# Antibody Fv designs against a bacterial acylphosphatase

Target, acylphosphatase: MTTVRILISGFVQGVGFRHFIKSNAQSLNLTGWVKNIPGGNVEANIQGDEKNIESLIALCKKGPFLSEVENIEVEKNNDSERFDKFEILK

Starting Fv, numbered sequentially along each chain: VH: EVQLVESGGALVQPGRSLRLSCAASGFTFSKTGMHWVRQAPGKGLEWVSGIKAFNGMAGYADSVKGRFTISRDNAKNSLYLQVNSLRAEDTALYYCVKRNPGITVDGIKVLVMDYWGQGTLVTVSS VL: DIVMTQFPLSLPVTPGEPASISCRSSQSLVYDDELTQLDWYLQKPGQSPQLLIYLVSNRFSGVPDRFSGSGSGTDFTLKISRVEAEDVGVYYCMQSVDLYTFGQGTRLEIK

Computed backbone of the complex, before any changes:
Amino acid sequence: MTTVRILISGFVQGVGFRHFIKSNAQSLNLTGWVKNIPGGNVEANIQGDEKNIESLIALCKKGPFLSEVENIEVEKNNDSERFDKFEILK
Amino acid sequence: EVQLVESGGALVQPGRSLRLSCAASGFTFSKTGMHWVRQAPGKGLEWVSGIKAFNGMAGYADSVKGRFTISRDNAKNSLYLQVNSLRAEDTALYYCVKRNPGITVDGIKVLVMDYWGQGTLVTVSS
Amino acid sequence: DIVMTQFPLSLPVTPGEPASISCRSSQSLVYDDELTQLDWYLQKPGQSPQLLIYLVSNRFSGVPDRFSGSGSGTDFTLKISRVEAEDVGVYYCMQSVDLYTFGQGTRLEIK
């Protein structure tokens, strides 16, 4: 059980990125959250099997078709908080 | 100045293939998403395919999926569309279109189709 | 697939008068609090399409301020406050939420 925080920058808001992440996270049995942050970036906190997290990050590097991803920062999260689902935060 | 010049359109029989080309200049091609949009004679606009600047990810309209292949050559500043198994309904003027990577709305980066070429005509007729 | 429907399909106008073109999508062009992905294009006679309005209401560079866009959800409007002869052509709305779909076009003509 691993938790990872990612920050996605580029042309990533207004292109369905949060729903792209949620859908793929659910398919990969991952929990956590995703949100748009001020300044145009997308932030996610992803919890689950490390190989599935790596798969989700690889999908995020591609992004939904309408996006252009310029960079992804990845950070392991030592927080012990547990998530039961993957949700979009406001 | 932005220029997009399409070529490769021709009159062909159904089931044949063509390779459409678009020569681009006046912008950084390698950082720009590109699209093909077509317009049948006397009809409206139909998006056909697009290819991202980064990673080359491609998307296709259902009407052409499996038959058309978009590609790009950043060294030649060129966009291509391989159009296979052509049908009468593929008859159209095919436009090369670029996305504008330099637009922001309230600090959020957005992508819009901002410049269109003159088109190259594909006619599929028996 | 998202279907884009324009009304009217043909719009004869007198020069100097306002014009209004409607565009309706078969489903919302907004995912939660994301930007609304609706653009407007003009194709003048014998020319390629050109971008007029992006994201509902933002005028593209060089577009006169007599053009304005509005709407939300599924219902959108392009307005021309005072039609000029150079405004003739076919106007298309386009969604970019699920790939790209254009409306069928509205032909603006001087009567």

All structures and outcomes here are computed, and no statement about binding has been tested by experiment.

## The heavy chain along target F65 to E70

The first candidate makes the changes heavy G50R + A58Y in CDR-H2 of the starting design, which serves as the template. Both original residues only graze target F65. The pair is predicted to be harmful. Heavy R50 lies against F65 and hydrogen-bonds to the backbone of target F65 and S67, but heavy M57 loses its hold on F65, and heavy Y58 finds no stable partner. The arginine may crowd the space around the target's ring.

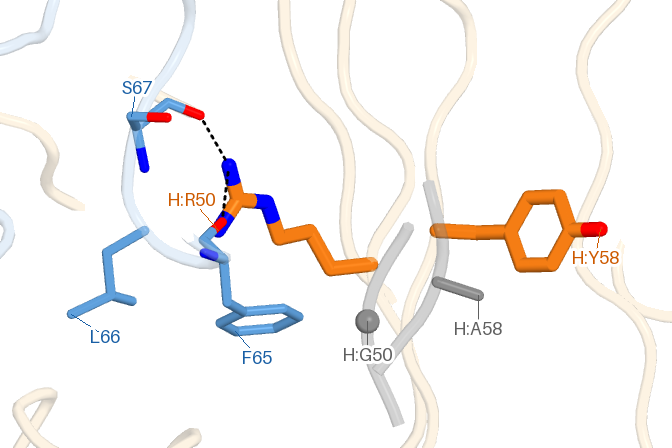
Heavy G50R + A58Y near target F65, L66 and S67, with old side chains in gray, new ones in orange and target residues in blue. Here and below, any dashes link polar atoms that lie close in one sampled model; the text follows the consensus of the predictions, so the two can differ.

In heavy M57E + K109R, the methionine being replaced rests on target F65, while the lysine lies along target F11 and forms a salt bridge with target E70. This candidate is predicted to be harmless, with no gain, and the template stays. Heavy R109 reproduces both lysine contacts, as expected of another long, positive side chain. Heavy E57 only skims the target, but light Y100 now meets F65 and may compensate.

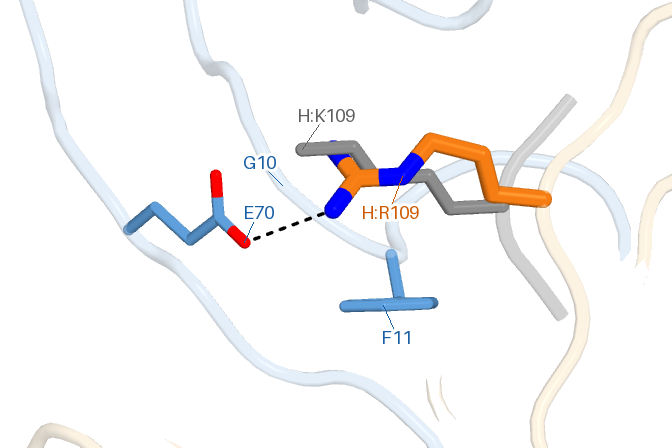
Heavy K109R beside target G10, F11 and E70.

Heavy F54L + light V97F alters a CDR-H2 residue whose backbone hydrogen-bonds to target E68 and a CDR-L3 residue at the fringe of target L66. The combination is predicted to be advantageous and becomes the template. Heavy L54 keeps the backbone bond and also settles against target E68 and E70, while light F97 remains peripheral. Closer packing at heavy 54 is one possible reason, but the two changes cannot be separated.

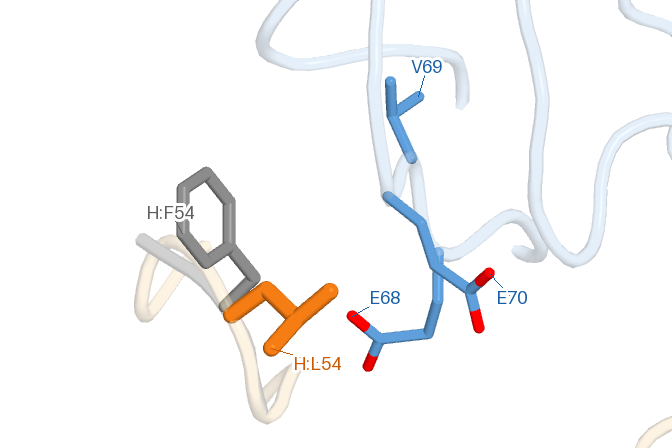
Heavy F54L beside target E68, V69 and E70.

## The edges near target K62, R18 and Q13

Heavy N55 hydrogen-bonds to the backbone of target K62, and light D33 now has only marginal contact with target R18. Replacing them, as heavy N55E + light D33F, is predicted to be tolerated, leaving the template as it is. Heavy E55 trades the hydrogen bond for packing against K62, and light F33 makes no lasting contact. The exchange at heavy 55 appears roughly even, and light D33 seems to contribute little in this template.

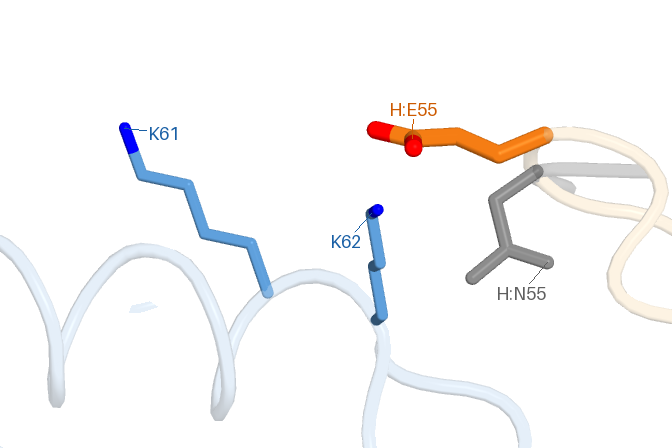
Heavy N55E near target K61 and K62.

Heavy G102E + light E34D pairs a CDR-H3 glycine that has no steady partner with a well-connected CDR-L1 glutamate. Light E34 forms a salt bridge with target R18, hydrogen-bonds to target N36 and the G14 backbone, and lies against Q13, G14 and R18. The result is predicted to be neutral, and neither change is kept. Light D34 loses some packing but preserves all the polar links, so the carboxylate probably matters more than its reach. Heavy E102 stays clear of the target.

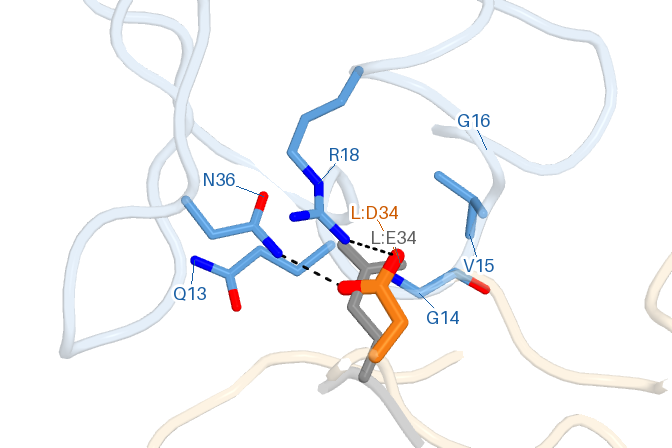
Light E34D among target Q13, G14, V15, G16, R18 and N36.

Next, heavy L54F + N55D restores the phenylalanine at the position facing target E68 and E70 and replaces the asparagine bonded to the K62 backbone. This is predicted to be harmless, and the template stands. Heavy F54 now makes the same contacts as the leucine, which weakens the case that leucine itself explains the earlier gain. Heavy D55 lies against K62 but also approaches target E68, where repulsion between like charges may offset any benefit.

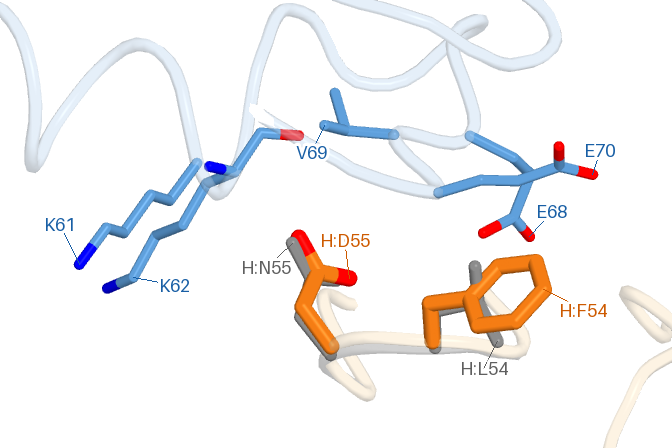
Heavy L54F + N55D near target K61, K62, E68, V69 and E70.

Heavy N55V + light F97G again removes the asparagine that bonds to target K62, along with the ring at the fringe of target L66. The prediction is that this is damaging. Heavy V55 contacts K62 without a hydrogen bond. In CDR-L1, light Y31 loses target G16 and H19, and light E34 loses N36. Light F97 may therefore support the neighboring loop, although a nonpolar valine beside a lysine could also be at fault.

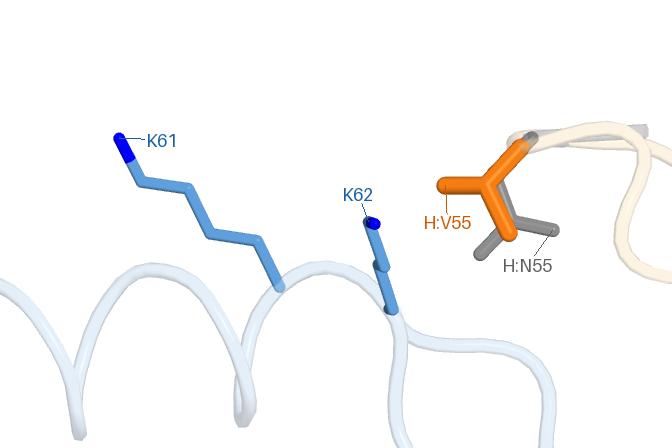
Heavy N55V near target K61 and K62.

Both residues replaced in heavy I108L + light D33Y are peripheral: the isoleucine brushes target Q13 and G40, and the aspartate brushes target R18. The candidate is predicted to be harmful. Heavy L108 leans on Q13, light Y33 just reaches target K90, and light D32 gains a backbone hydrogen bond to R18. These contacts do not explain the decline.

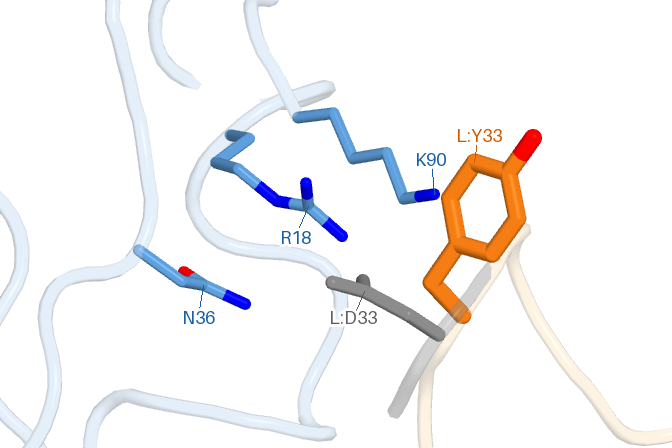
Light D33Y near target R18, N36 and K90.

Heavy I108L + L111R repeats the change near target Q13 and also replaces the CDR-H3 leucine that lies against target F11 and E68. It is predicted to be damaging. Heavy R111 keeps that packing and adds a salt bridge with E68, but the bridge from heavy K109 to target E70 disappears, as does the bond from light E34 to N36. The new charge may disturb established pairings. Heavy L108, which makes only faint contact here, is shared with the previous candidate and is also suspect.

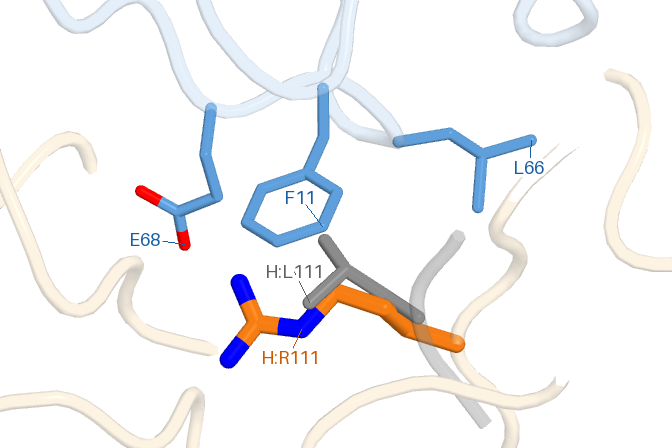
Heavy L111R beside target F11, L66 and E68.

Heavy N55D + light E34D combines changes already seen with other partners, replacing the asparagine at target K62 and the glutamate that links target G14, R18 and N36. Together they are predicted to be helpful, and this candidate becomes the template. Light D34 retains the polar links, and heavy D55 rests against K62 with no close approach to E68. Heavy M57 gains contact with K62 and heavy I108 with target G40, though heavy K52 loses a hydrogen bond to target S67. Short acids may suit both basic neighbors, but each also appeared in a neutral pair, so neither earns the credit alone.

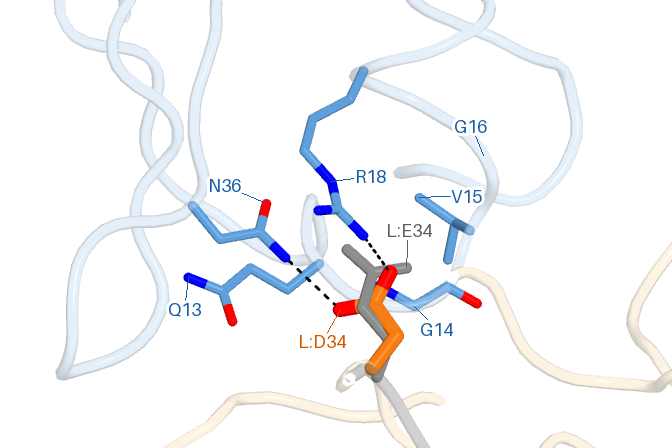
Light E34D among target Q13, G14, V15, G16, R18 and N36.

## Around target F65 and the G14 to H19 segment

Heavy G50I + light Y31H replaces the glycine beside target F65 and a tyrosine that covers target G16 and H19 and hydrogen-bonds through its backbone to R18. This pair is predicted to be harmful. Heavy I50 reaches F65, but heavy H35 and W47 both lose it, again suggesting crowding. Light H31 shifts to target V15 and G16, giving up H19 and the R18 bond, so either change could be costly.

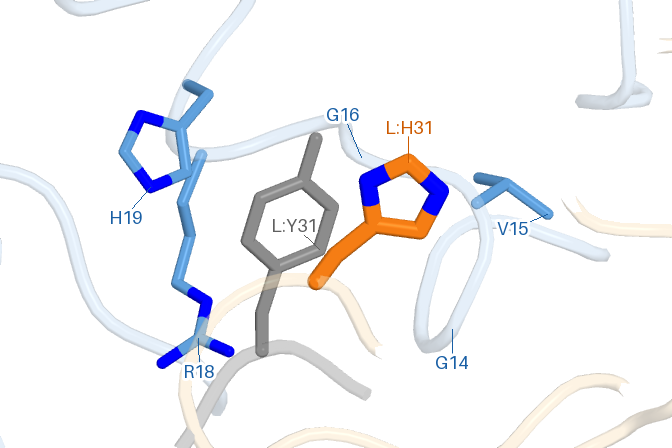
Light Y31H beside target G14, V15, G16, R18 and H19.

For heavy M57Q + light Q37R, the starting points are a methionine spanning target K62 and F65 and a glutamine bonded to the target G14 backbone. The changes are predicted to be tolerated, without advantage, and are not carried forward. Heavy Q57 hydrogen-bonds to the target G63 backbone while still contacting F65, whereas light R37 loses the bond to G14. The gain and loss plausibly cancel.

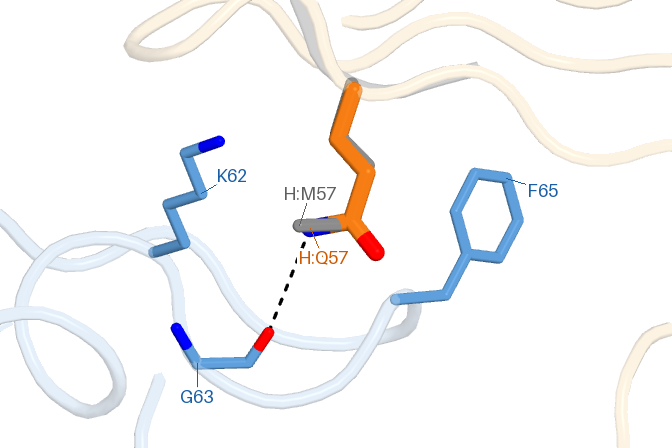
Heavy M57Q beside target K62, G63 and F65.

Heavy M57Q + R99L replaces the same methionine together with a CDR-H3 arginine. That arginine paired with target E68 in the starting design but now only hydrogen-bonds to the target L66 backbone. This candidate is predicted to be advantageous and takes over as the template. Heavy Q57 again bonds to G63, while heavy L99 has no stable target contact. The glutamine's bond may pay off now that light Q37 is intact, or removing a poorly paired charge may help. The contacts alone do not settle it.

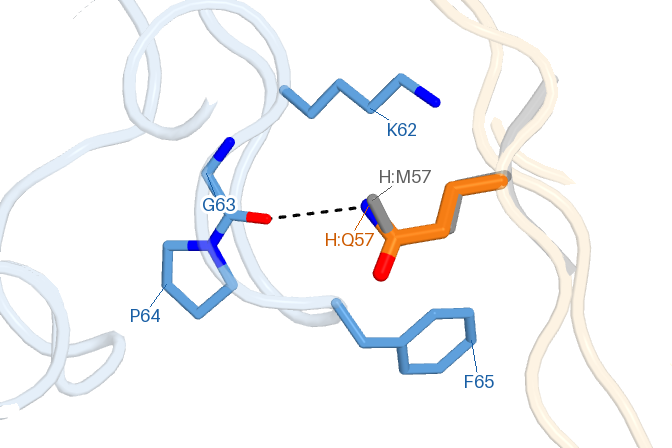
Heavy M57Q beside target K62, G63, P64 and F65.

Light D32H + L99F changes an aspartate loosely near target R18 and K90 and the CDR-L3 leucine that rests on target F65. It is predicted to be harmless, and the template is unchanged. Light H32 lies against K90, and light F99 maintains the F65 contact. An aromatic hydrophobe seems to serve about as well as an aliphatic one here.

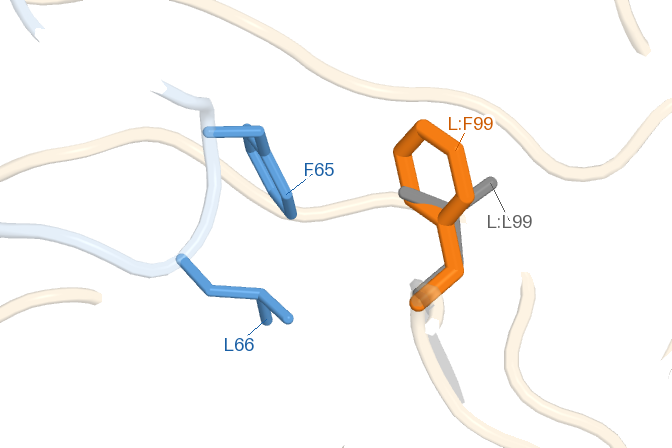
Light L99F beside target F65 and L66.

Heavy G50S + A53S puts serines in place of the glycine next to target F65 and the alanine whose backbone bonds to target E68. The outcome is predicted to be damaging. Heavy S53 adds a side-chain hydrogen bond to E68, and heavy S50 touches F65. However, heavy H35 and W47 lose F65, just as with isoleucine at heavy 50, and heavy Q57 loses G63. Even a small side chain there appears to unseat the target's ring.

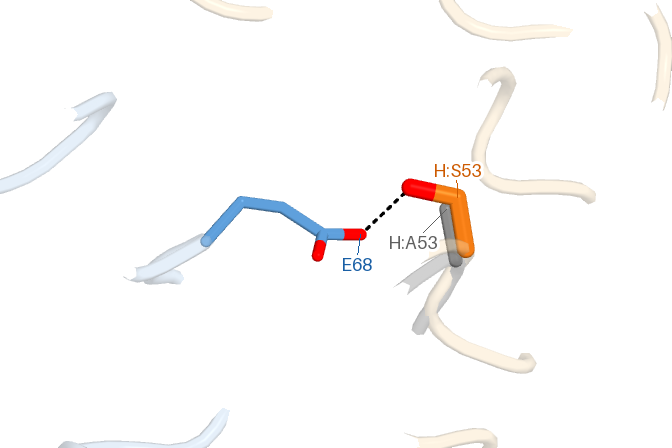
Heavy A53S beside target E68.

Heavy I108P + light Y31R replaces the isoleucine bordering target Q13 and G40 and the tyrosine covering target G16 and H19. The pair is predicted to be harmful. Heavy P108 meets Q13 and light R31 keeps both of the tyrosine's partners, so the contacts give no clear cause. Proline may constrain CDR-H3, or the arginine may sit poorly near target R18.

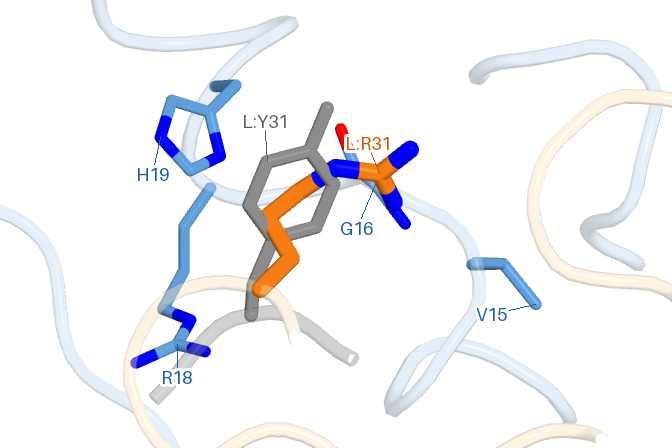
Light Y31R beside target V15, G16, R18 and H19.

In heavy D55W + light L99H, the outgoing aspartate lies against target K62 and the leucine against target F65. These changes are predicted to be damaging. Heavy W55 contacts K62 and bonds to the target K61 backbone, but heavy L54 loses its packing with E68 and E70, and heavy Q57 loses G63. The bulky indole may displace CDR-H2, while the more polar light H99 keeps only faint contact with F65.

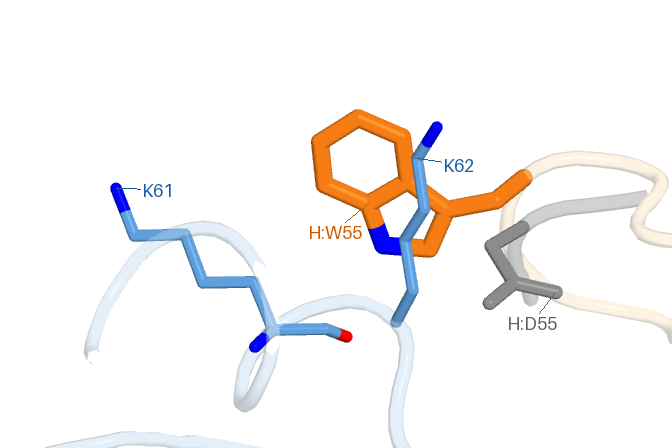
Heavy D55W near target K61 and K62.

## The resulting interface

The best design carries heavy F54L + N55D + M57Q + R99L and light E34D + V97F. It is predicted to be far better than the start, with a confidently modelled interface.

Its sequence: VH: EVQLVESGGALVQPGRSLRLSCAASGFTFSKTGMHWVRQAPGKGLEWVSGIKALDGQAGYADSVKGRFTISRDNAKNSLYLQVNSLRAEDTALYYCVKLNPGITVDGIKVLVMDYWGQGTLVTVSS VL: DIVMTQFPLSLPVTPGEPASISCRSSQSLVYDDDLTQLDWYLQKPGQSPQLLIYLVSNRFSGVPDRFSGSGSGTDFTLKISRVEAEDVGVYYCMQSFDLYTFGQGTRLEIK

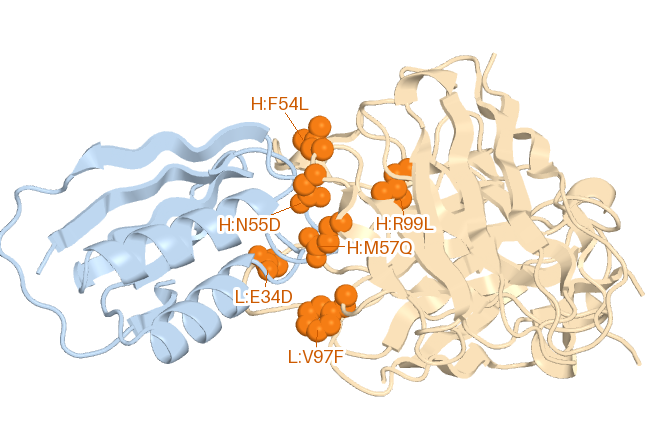
The whole final complex, with the target in pale blue, the binder in pale orange and side chains that differ from the start as orange spheres.

The predictions favor an open, largely hydrophobic seat for target F65, formed by heavy H35, W47 and K52 and light L99, with light Y100 against target L66. Glycine is preferred at heavy 50, and light 99 accepts leucine or phenylalanine. CDR-H2 grips the target's main chain through heavy K52 and Q57, while the backbone of heavy 53 and 54 bonds to target E68. A hydrophobe suits heavy 54, and a short acid suits heavy 55 beside target K62.

At target F11, the predictions favor leucine at heavy 111 and lysine or arginine at heavy 109, which also pairs with target E70. On the light chain, they favor an acid at 34 for target R18 and N36, glutamine at 37 for the G14 backbone, and tyrosine at 31 over G16 and H19.

Changes to avoid include any side chain at heavy 50, replacement of heavy I108 or light Y31, valine or tryptophan at heavy 55, arginine at heavy 111, glycine at light 97 and histidine at light 99. All were tried in pairs, so individual blame remains an inference. Across these predictions, a new hydrogen bond or salt bridge seldom pays when it comes at the cost of established contacts.